Side-chain choices in an antibody against the uS3 KH domain

An exposed isoleucine juts from a helix in the KH type-2 domain of Pseudomonas aeruginosa small ribosomal subunit protein uS3, the target here. The starting antibody Fv gathers hydrophobic side chains around it, while the heavy-chain CDR-H3 loop pairs with the backbone of a nearby target strand. All structures and binding effects described here are computed, and only experiments could confirm them.

Target: VREYLQDKLKSASVSRIDIHRPAQTARITIHTARPGIVIGKKGEDVEKLRQDLTKQMGVPVHINIEEIR

Starting Fv: VH: QVQLVESGGGVVRPGRSLRLSCAASGFTFGVYGMNWVRQAPGKGLEWVAYIQWFDSNTYYRDSVKGRFTISRDDSKNTLYLQMNSLRTEDTAVYYCARQIPVFPYFLPYPGMLGVWGLGTTVTVSS VL: DIVMTQSPLSLSVTPGEPASISCRSSQSLVDSNGNTFLDWYLQKPGHSPQLLIYLVSFRHSGVPDRFSGSGSGTEYTLKISRVEAEDVGVYYCMQGTQGTATFGQGTKLEIK

Predicted starting complex, target first:
Amino acid sequence: VREYLQDKLKSASVSRIDIHRPAQTARITIHTARPGIVIGKKGEDVEKLRQDLTKQMGVPVHINIEEIR
Amino acid sequence: QVQLVESGGGVVRPGRSLRLSCAASGFTFGVYGMNWVRQAPGKGLEWVAYIQWFDSNTYYRDSVKGRFTISRDDSKNTLYLQMNSLRTEDTAVYYCARQIPVFPYFLPYPGMLGVWGLGTTVTVSS
Amino acid sequence: DIVMTQSPLSLSVTPGEPASISCRSSQSLVDSNGNTFLDWYLQKPGHSPQLLIYLVSFRHSGVPDRFSGSGSGTEYTLKISRVEAEDVGVYYCMQGTQGTATFGQGTKLEIK
């Protein structure tokens, strides 16, 4: 999962990816200087990413974007 | 470094108008949902309005519908609240608040208010 | 109109002891997709509010793990496993169903 995200988000200046797997869910925090690139227009890019991760991980996925400077 | 600074508060008589501004800095303003929340003296918190970042959809508490207008100018990193037909019950400190970006609960959920300003005081009295 | 009712409205806690605050909604906060739109906020004396918990149980960045949230349907609980002096203030729940939001009336927490 981490390697997939690092590859997918190369252009977004991501400094850290936190993955927390409580019980039957996953929470992924993406620390980025470029939140607009991760999120995309109308949130389409991040929603596609969330859906792809849900398929890969087999549990509901929540994505948090943390903006860094 | 991340800052929200409200301005435009003051003392006005009932029926008058005020325009509040919230100047944002230290973050990419255009990708965050924004809210106004108010607090009357000695009272609890009361949500006022929410504006989405991508489509300009707006949402209001019932008691301000038709009187208040939330808007944003992403080129100026500024959130606005136009308050018309002010009533004494609108007297409060008005806070600007920024939503954290969490998915899939992106739409239409005005909560998750992770950053708040210091507030600006509006007093409506005769 | 979804009414949020907090209980208790005030509590006084010995440092190191647990605290529990409940929030009841006038109708279910669970939408047709299974999402539950419930936050918890703390307003310390003289300060702006700060987010503690969102979506029932998710801690906001920087919030100590002694804070936890739970609940479903119409009943929600914020727990503090060991109250510290810095936890003094007024706690609010908030629902955000269908694009509008309603705060509870607040629970004042004091130290004995």

Numbering runs sequentially along each chain. Each step is made on the baseline, the best design so far, and compared with it.

1. Heavy-chain W53 in CDR-H2 rests against target I39, K42 and G43. What does W53A do? Result: The design ranks about the same, and the baseline stays. Alanine makes no lasting contact, but heavy-chain F54 now reaches target I39, which may make up for the missing ring.

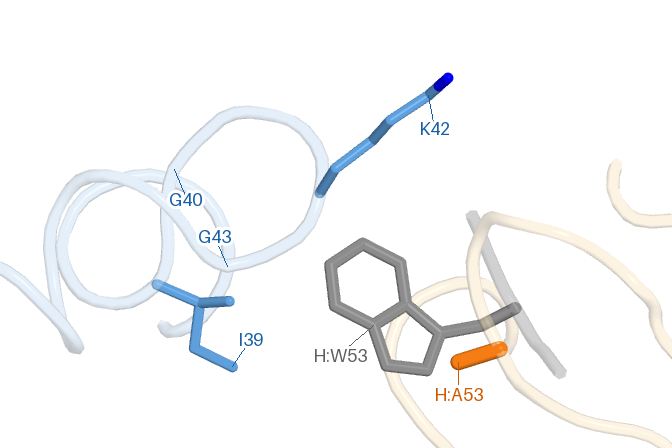
Heavy-chain W53A, with the old side chain in gray, the new one in orange, and target I39, G40, K42 and G43 in blue. Throughout, dashed lines are the polar contacts of just the one model drawn; the discussion ignores those that don't recur across predictions.

2. In CDR-H3, heavy-chain F103 lies against target I39, V46 and I65 and shares a backbone hydrogen bond with I63, while heavy-chain Y105 grazes target H62. How does F103L/Y105I fare? Result: It ranks far worse and is dropped. No reliable binding pose emerges. Losing the phenyl ring may loosen the hydrophobic center, though the two substitutions cannot be separated.

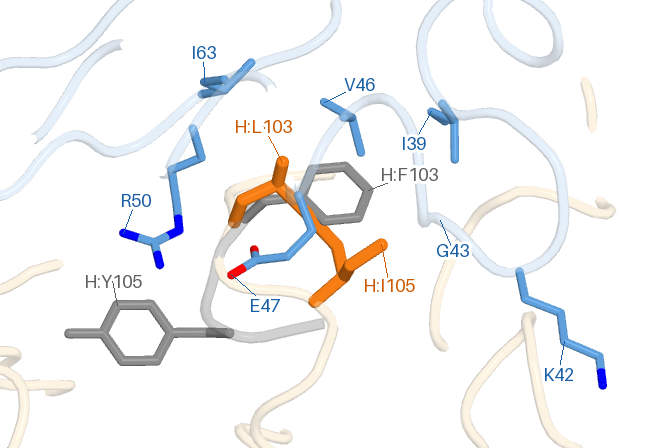
Heavy-chain F103L/Y105I with target residues including I39, V46 and I63.

3. Heavy-chain V31 in CDR-H1 touches target P35 and I39, heavy-chain V102 in CDR-H3 touches target N64, and light-chain R59 in CDR-L2 skims target R27. What follows from heavy-chain V31I/V102S with light-chain R59W? Result: Predicted affinity is essentially unchanged, and none is kept. Isoleucine retains only P35, serine hydrogen-bonds to N64, and tryptophan leans on R27. Small gains and losses may cancel.

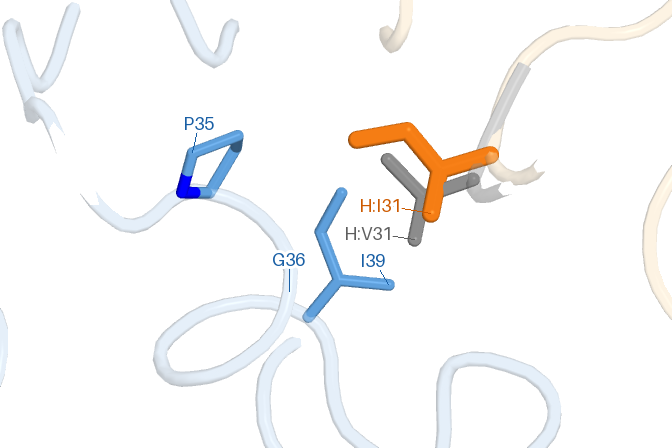
Heavy-chain V31I beside target P35, G36 and I39.

4. Heavy-chain F54 in CDR-H2 contacts target K42, heavy-chain V102 meets target N64, and heavy-chain F103 covers the target's I39, V46 and I65 patch. What happens with F54D/V102G/F103Y? Result: Computed binding goes down sharply, so the baseline stands. The antibody cannot be placed with confidence. Glycine may slacken the loop, or tyrosine may push a hydroxyl into nonpolar surroundings, but no single substitution can be blamed.

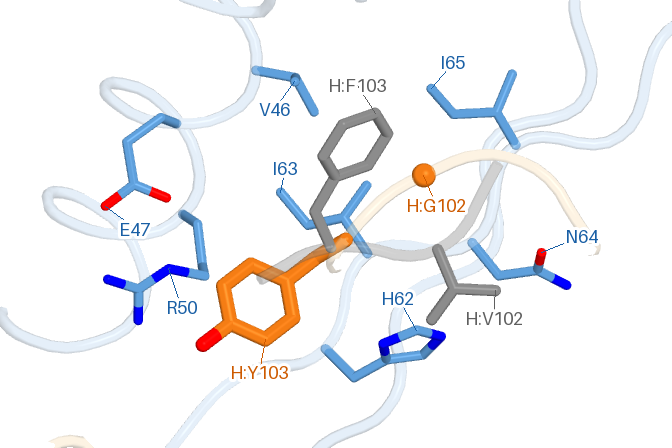
Heavy-chain V102G/F103Y with target residues including V46, I63, N64 and I65.

5. Heavy-chain V102 and F103 sit along the target strand, the first against N64 and the second bonded to I63 and covering the hydrophobic patch. What is the effect of V102N/F103L? Result: The pair is predicted to weaken binding greatly and is discarded. With no dependable pose, there are no contacts to explain the loss.

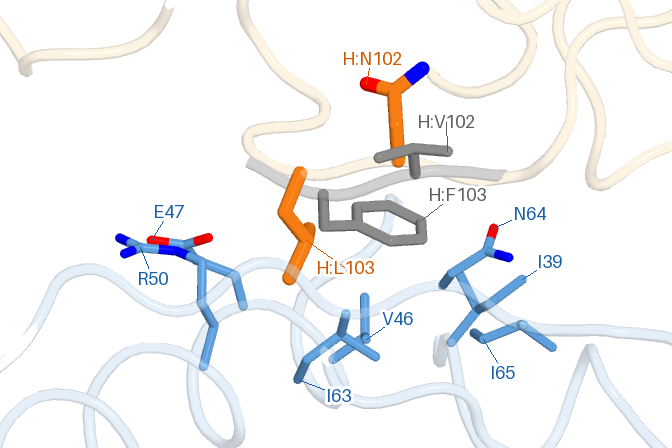
Heavy-chain V102N/F103L with target residues including I39, V46, N64 and I65.

6. Heavy-chain P101 in CDR-H3 touches target I65 and hydrogen-bonds to its backbone, while heavy-chain F103 spans target I39, V46 and I65. How does P101L/F103L compare? Result: It ranks roughly level and is not adopted. Both backbone bonds survive. Heavy-chain L103 keeps V46, L101 covers I39 and I65, and Y105 gains a hydrogen bond to target H62, although heavy-chain V102 and P104 lose their contacts with the strand. The leucine at 101 plausibly fills space that the ring vacates.

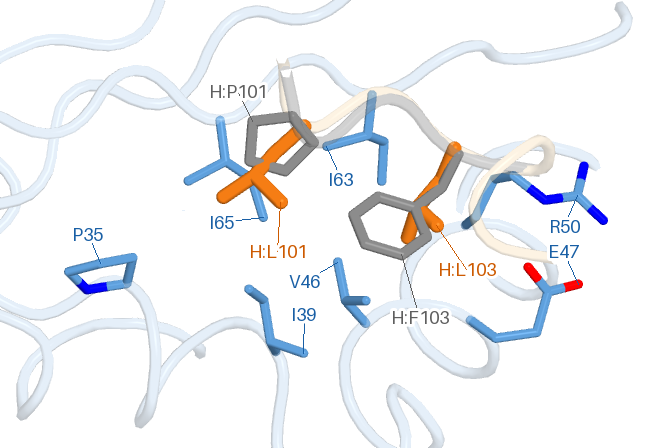
Heavy-chain P101L/F103L with target residues including I39, V46, I63 and I65.

7. Heavy-chain V102 offers a nonpolar side chain to target N64. What does V102H change? Result: The design is predicted to bind better and becomes the baseline. Histidine hydrogen-bonds to target H62 and N64 and rests against H62, and light-chain R59 gains a backbone hydrogen bond with target R27. A ring able to donate and accept hydrogen bonds seems to suit this polar face, bridging residues where the serine of step 3 reaches only N64.

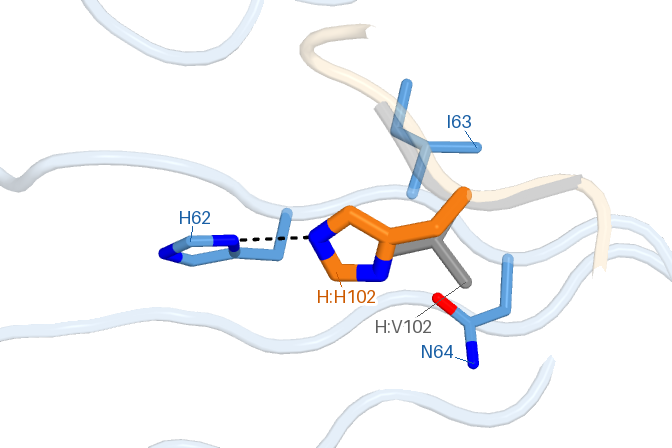
Heavy-chain V102H beside target H62, I63 and N64.

8. In this baseline, heavy-chain Y105 and L107 in CDR-H3 have no persistent contact with the target. What comes of Y105N/L107R? Result: Predicted affinity is slightly higher, and both substitutions are carried forward. Neither new side chain holds onto the target, so the contacts do not explain this small gain.

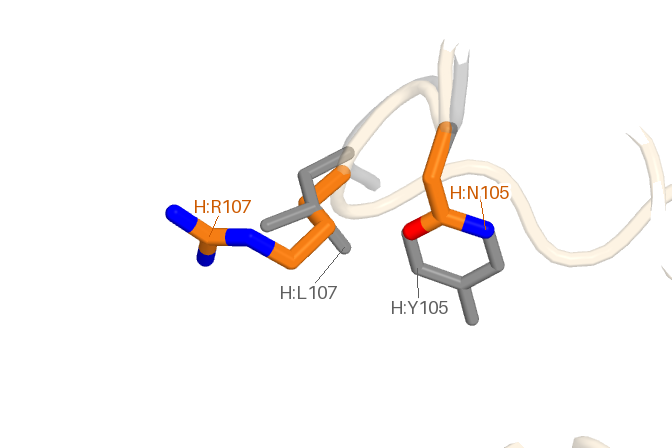
Heavy-chain Y105N/L107R, with no target residue near enough to be drawn.

9. Heavy-chain P101 pairs with target I65, heavy-chain P104 leans on target R50, and light-chain T100 in CDR-L3 has no regular target partner. How does heavy-chain P101L/P104F with light-chain T100S rank? Result: It ranks better, and all three enter the baseline. Leucine keeps the I65 contacts and adds target I39. Phenylalanine trades R50 for target P60, V61 and H62, heavy-chain H102 settles against target N64, and the serine stays unengaged. Broader hydrophobic coverage probably helps, though the credit cannot be divided.

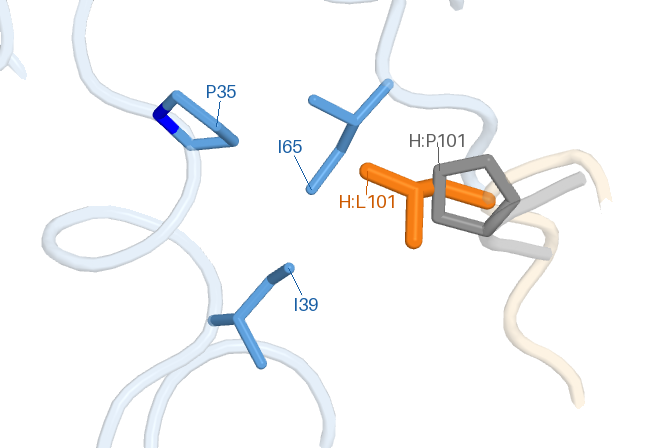
Heavy-chain P101L beside target P35, I39 and I65.

10. Heavy-chain F104 now lies across target P60, V61 and H62. What does F104K do? Result: Computed binding goes down, so phenylalanine stays. Lysine touches target R50 and H62 but gives up P60 and V61. That lost packing, with a positive charge placed near R50, likely outweighs the contacts gained elsewhere.

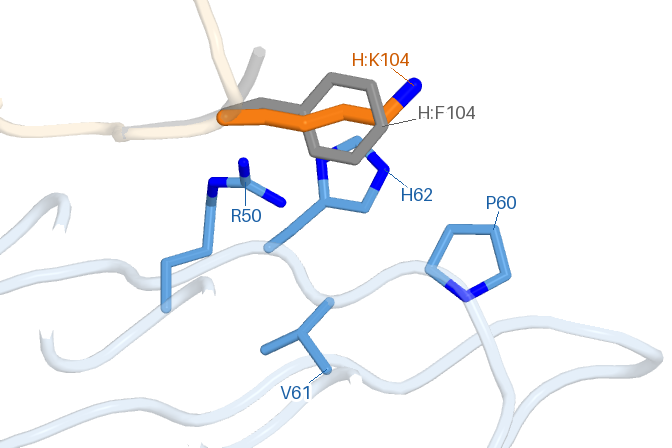
Heavy-chain F104K with target R50, P60, V61 and H62.

11. Heavy-chain V31 touches target P35 and I39, heavy-chain H102 bridges target H62 and N64, and heavy-chain F103 fills the hydrophobic patch. What happens with V31N/H102N/F103L? Result: Predicted affinity is far lower, and the baseline holds. The pose shifts, all three new side chains merely brush the target, and heavy-chain W53 loses its contacts as F106 moves onto target I39 and K42. Heavy-chain L101 is present, so the compensation suggested in step 6 apparently has limits.

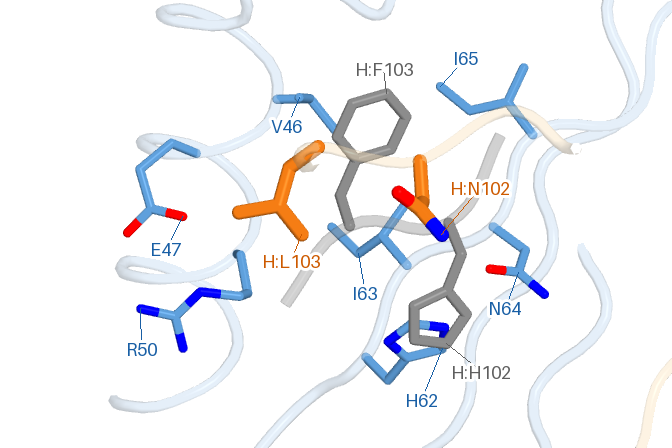
Heavy-chain H102N/F103L with target residues including V46, R50, H62 and N64.

12. Heavy-chain W53 covers target I39, K42 and G43, and heavy-chain H102 bonds to target H62 and N64. How does W53A/H102N fare? Result: It is predicted to bind far worse and is set aside. Alanine is out of contact, and asparagine touches N64 without either hydrogen bond. Heavy-chain F103 also slips off target I39 and I65. Since W53A alone is neutral in step 1, losing histidine is the likelier cause, though the two may compound each other.

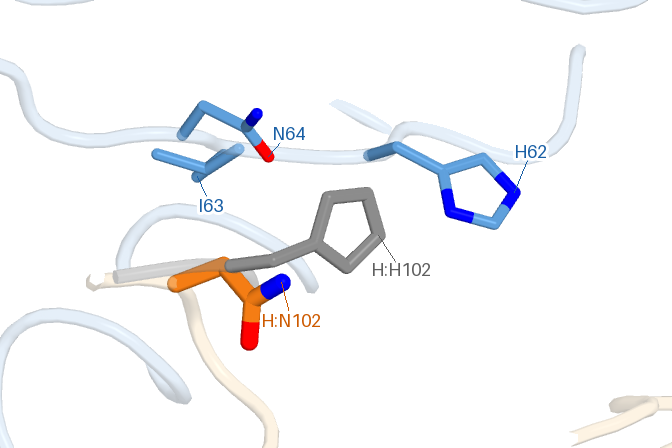
Heavy-chain H102N beside target H62, I63 and N64.

13. Heavy-chain H102 engages target H62 and N64, whereas heavy-chain P108 in CDR-H3 has no stable contact. What is the effect of H102V/P108M? Result: The design ranks worse, and neither substitution is kept. Valine only rests on N64, methionine finds no partner, and heavy-chain F104 loses target P60 and V61. This mirrors step 7 and suggests that histidine also helps position its neighbors.

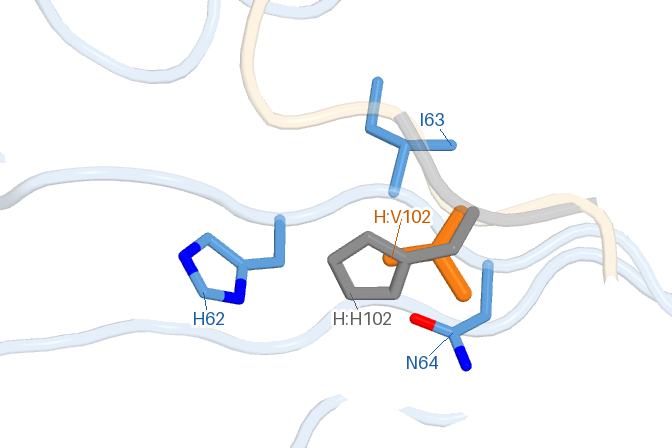
Heavy-chain H102V beside target H62, I63 and N64.

14. Heavy-chain V31 sits against target P35 and I39, and heavy-chain F104 against target P60, V61 and H62. What follows from V31N/F104H? Result: Computed binding hardly moves, leaving the baseline in place. Asparagine keeps I39 and hydrogen-bonds to the backbone of target G36, while histidine keeps H62 and bonds to the V61 backbone. The new polar bonds may repay the lost packing.

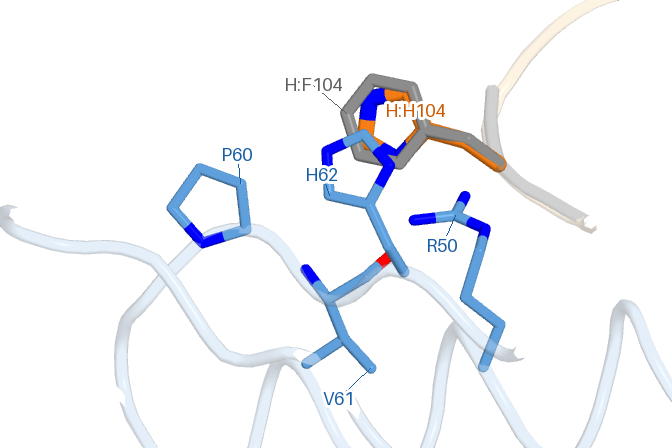
Heavy-chain F104H with target R50, P60, V61 and H62.

15. Heavy-chain W53 contacts target I39, K42 and G43, heavy-chain F104 covers target P60 through H62, and heavy-chain N105 just grazes target R50. What does W53A/F104D/N105L do? Result: It is predicted to weaken binding and is not retained. Alanine loses the tryptophan's contacts, aspartate makes only a backbone hydrogen bond with R50, and leucine leans on R50. Heavy-chain D55 gains a salt bridge to target K42. Losing the ring at 104 may outweigh these gains, consistent with step 10, but that effect is not isolated here.

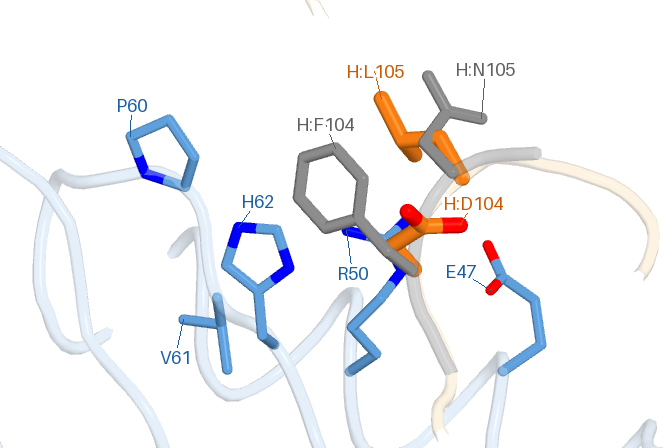
Heavy-chain F104D/N105L with target E47, R50, P60, V61 and H62.

The best design overall is the one from step 9, carrying heavy-chain P101L/V102H/P104F/Y105N/L107R and light-chain T100S. It ranks far better than the start, and its interface is predicted with confidence.

Final Fv: VH: QVQLVESGGGVVRPGRSLRLSCAASGFTFGVYGMNWVRQAPGKGLEWVAYIQWFDSNTYYRDSVKGRFTISRDDSKNTLYLQMNSLRTEDTAVYYCARQILHFFNFRPYPGMLGVWGLGTTVTVSS VL: DIVMTQSPLSLSVTPGEPASISCRSSQSLVDSNGNTFLDWYLQKPGHSPQLLIYLVSFRHSGVPDRFSGSGSGTEYTLKISRVEAEDVGVYYCMQGTQGSATFGQGTKLEIK

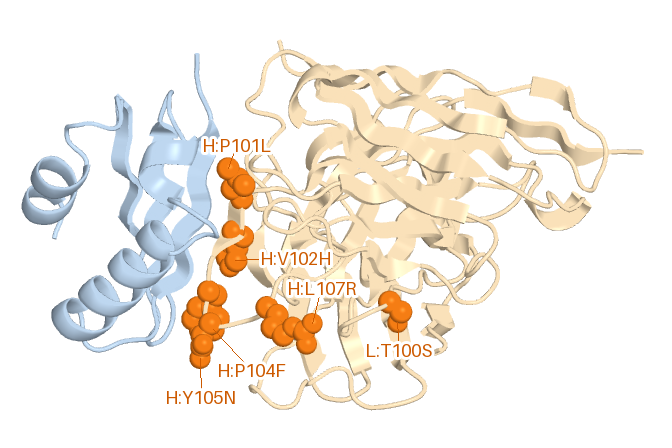
The whole final complex, with the target in pale blue, the antibody in pale orange, and side chains that differ from the start as orange spheres.

Against this target, the predictions favor a CDR-H3 that pairs with the backbone of target I63 and I65 and matches its side chains to the surfaces on either side. On the hydrophobic side, they favor phenylalanine at heavy-chain 103 over target I39, V46 and I65, accompanied by leucine at heavy-chain 101, whose benefit is never tested alone. On the polar side, histidine at heavy-chain 102 bridges target H62 and N64 and gives the clearest individual gain. Heavy-chain 104 appears to prefer a ring, phenylalanine or histidine, beside target V61 and H62.

Around this core, heavy-chain T28 and Y32 hydrogen-bond to target E67, light-chain Y54 bonds to target N64, and light-chain F58 rests on target R27 and H62. Heavy-chain 31 and 53 look more forgiving, provided the core is intact. The predictions argue against a charged side chain at heavy-chain 104, against trading H102 for valine or asparagine, and against replacing F103: every design lacking that phenylalanine ranks far worse, except for the P101L/F103L pair, which only breaks even.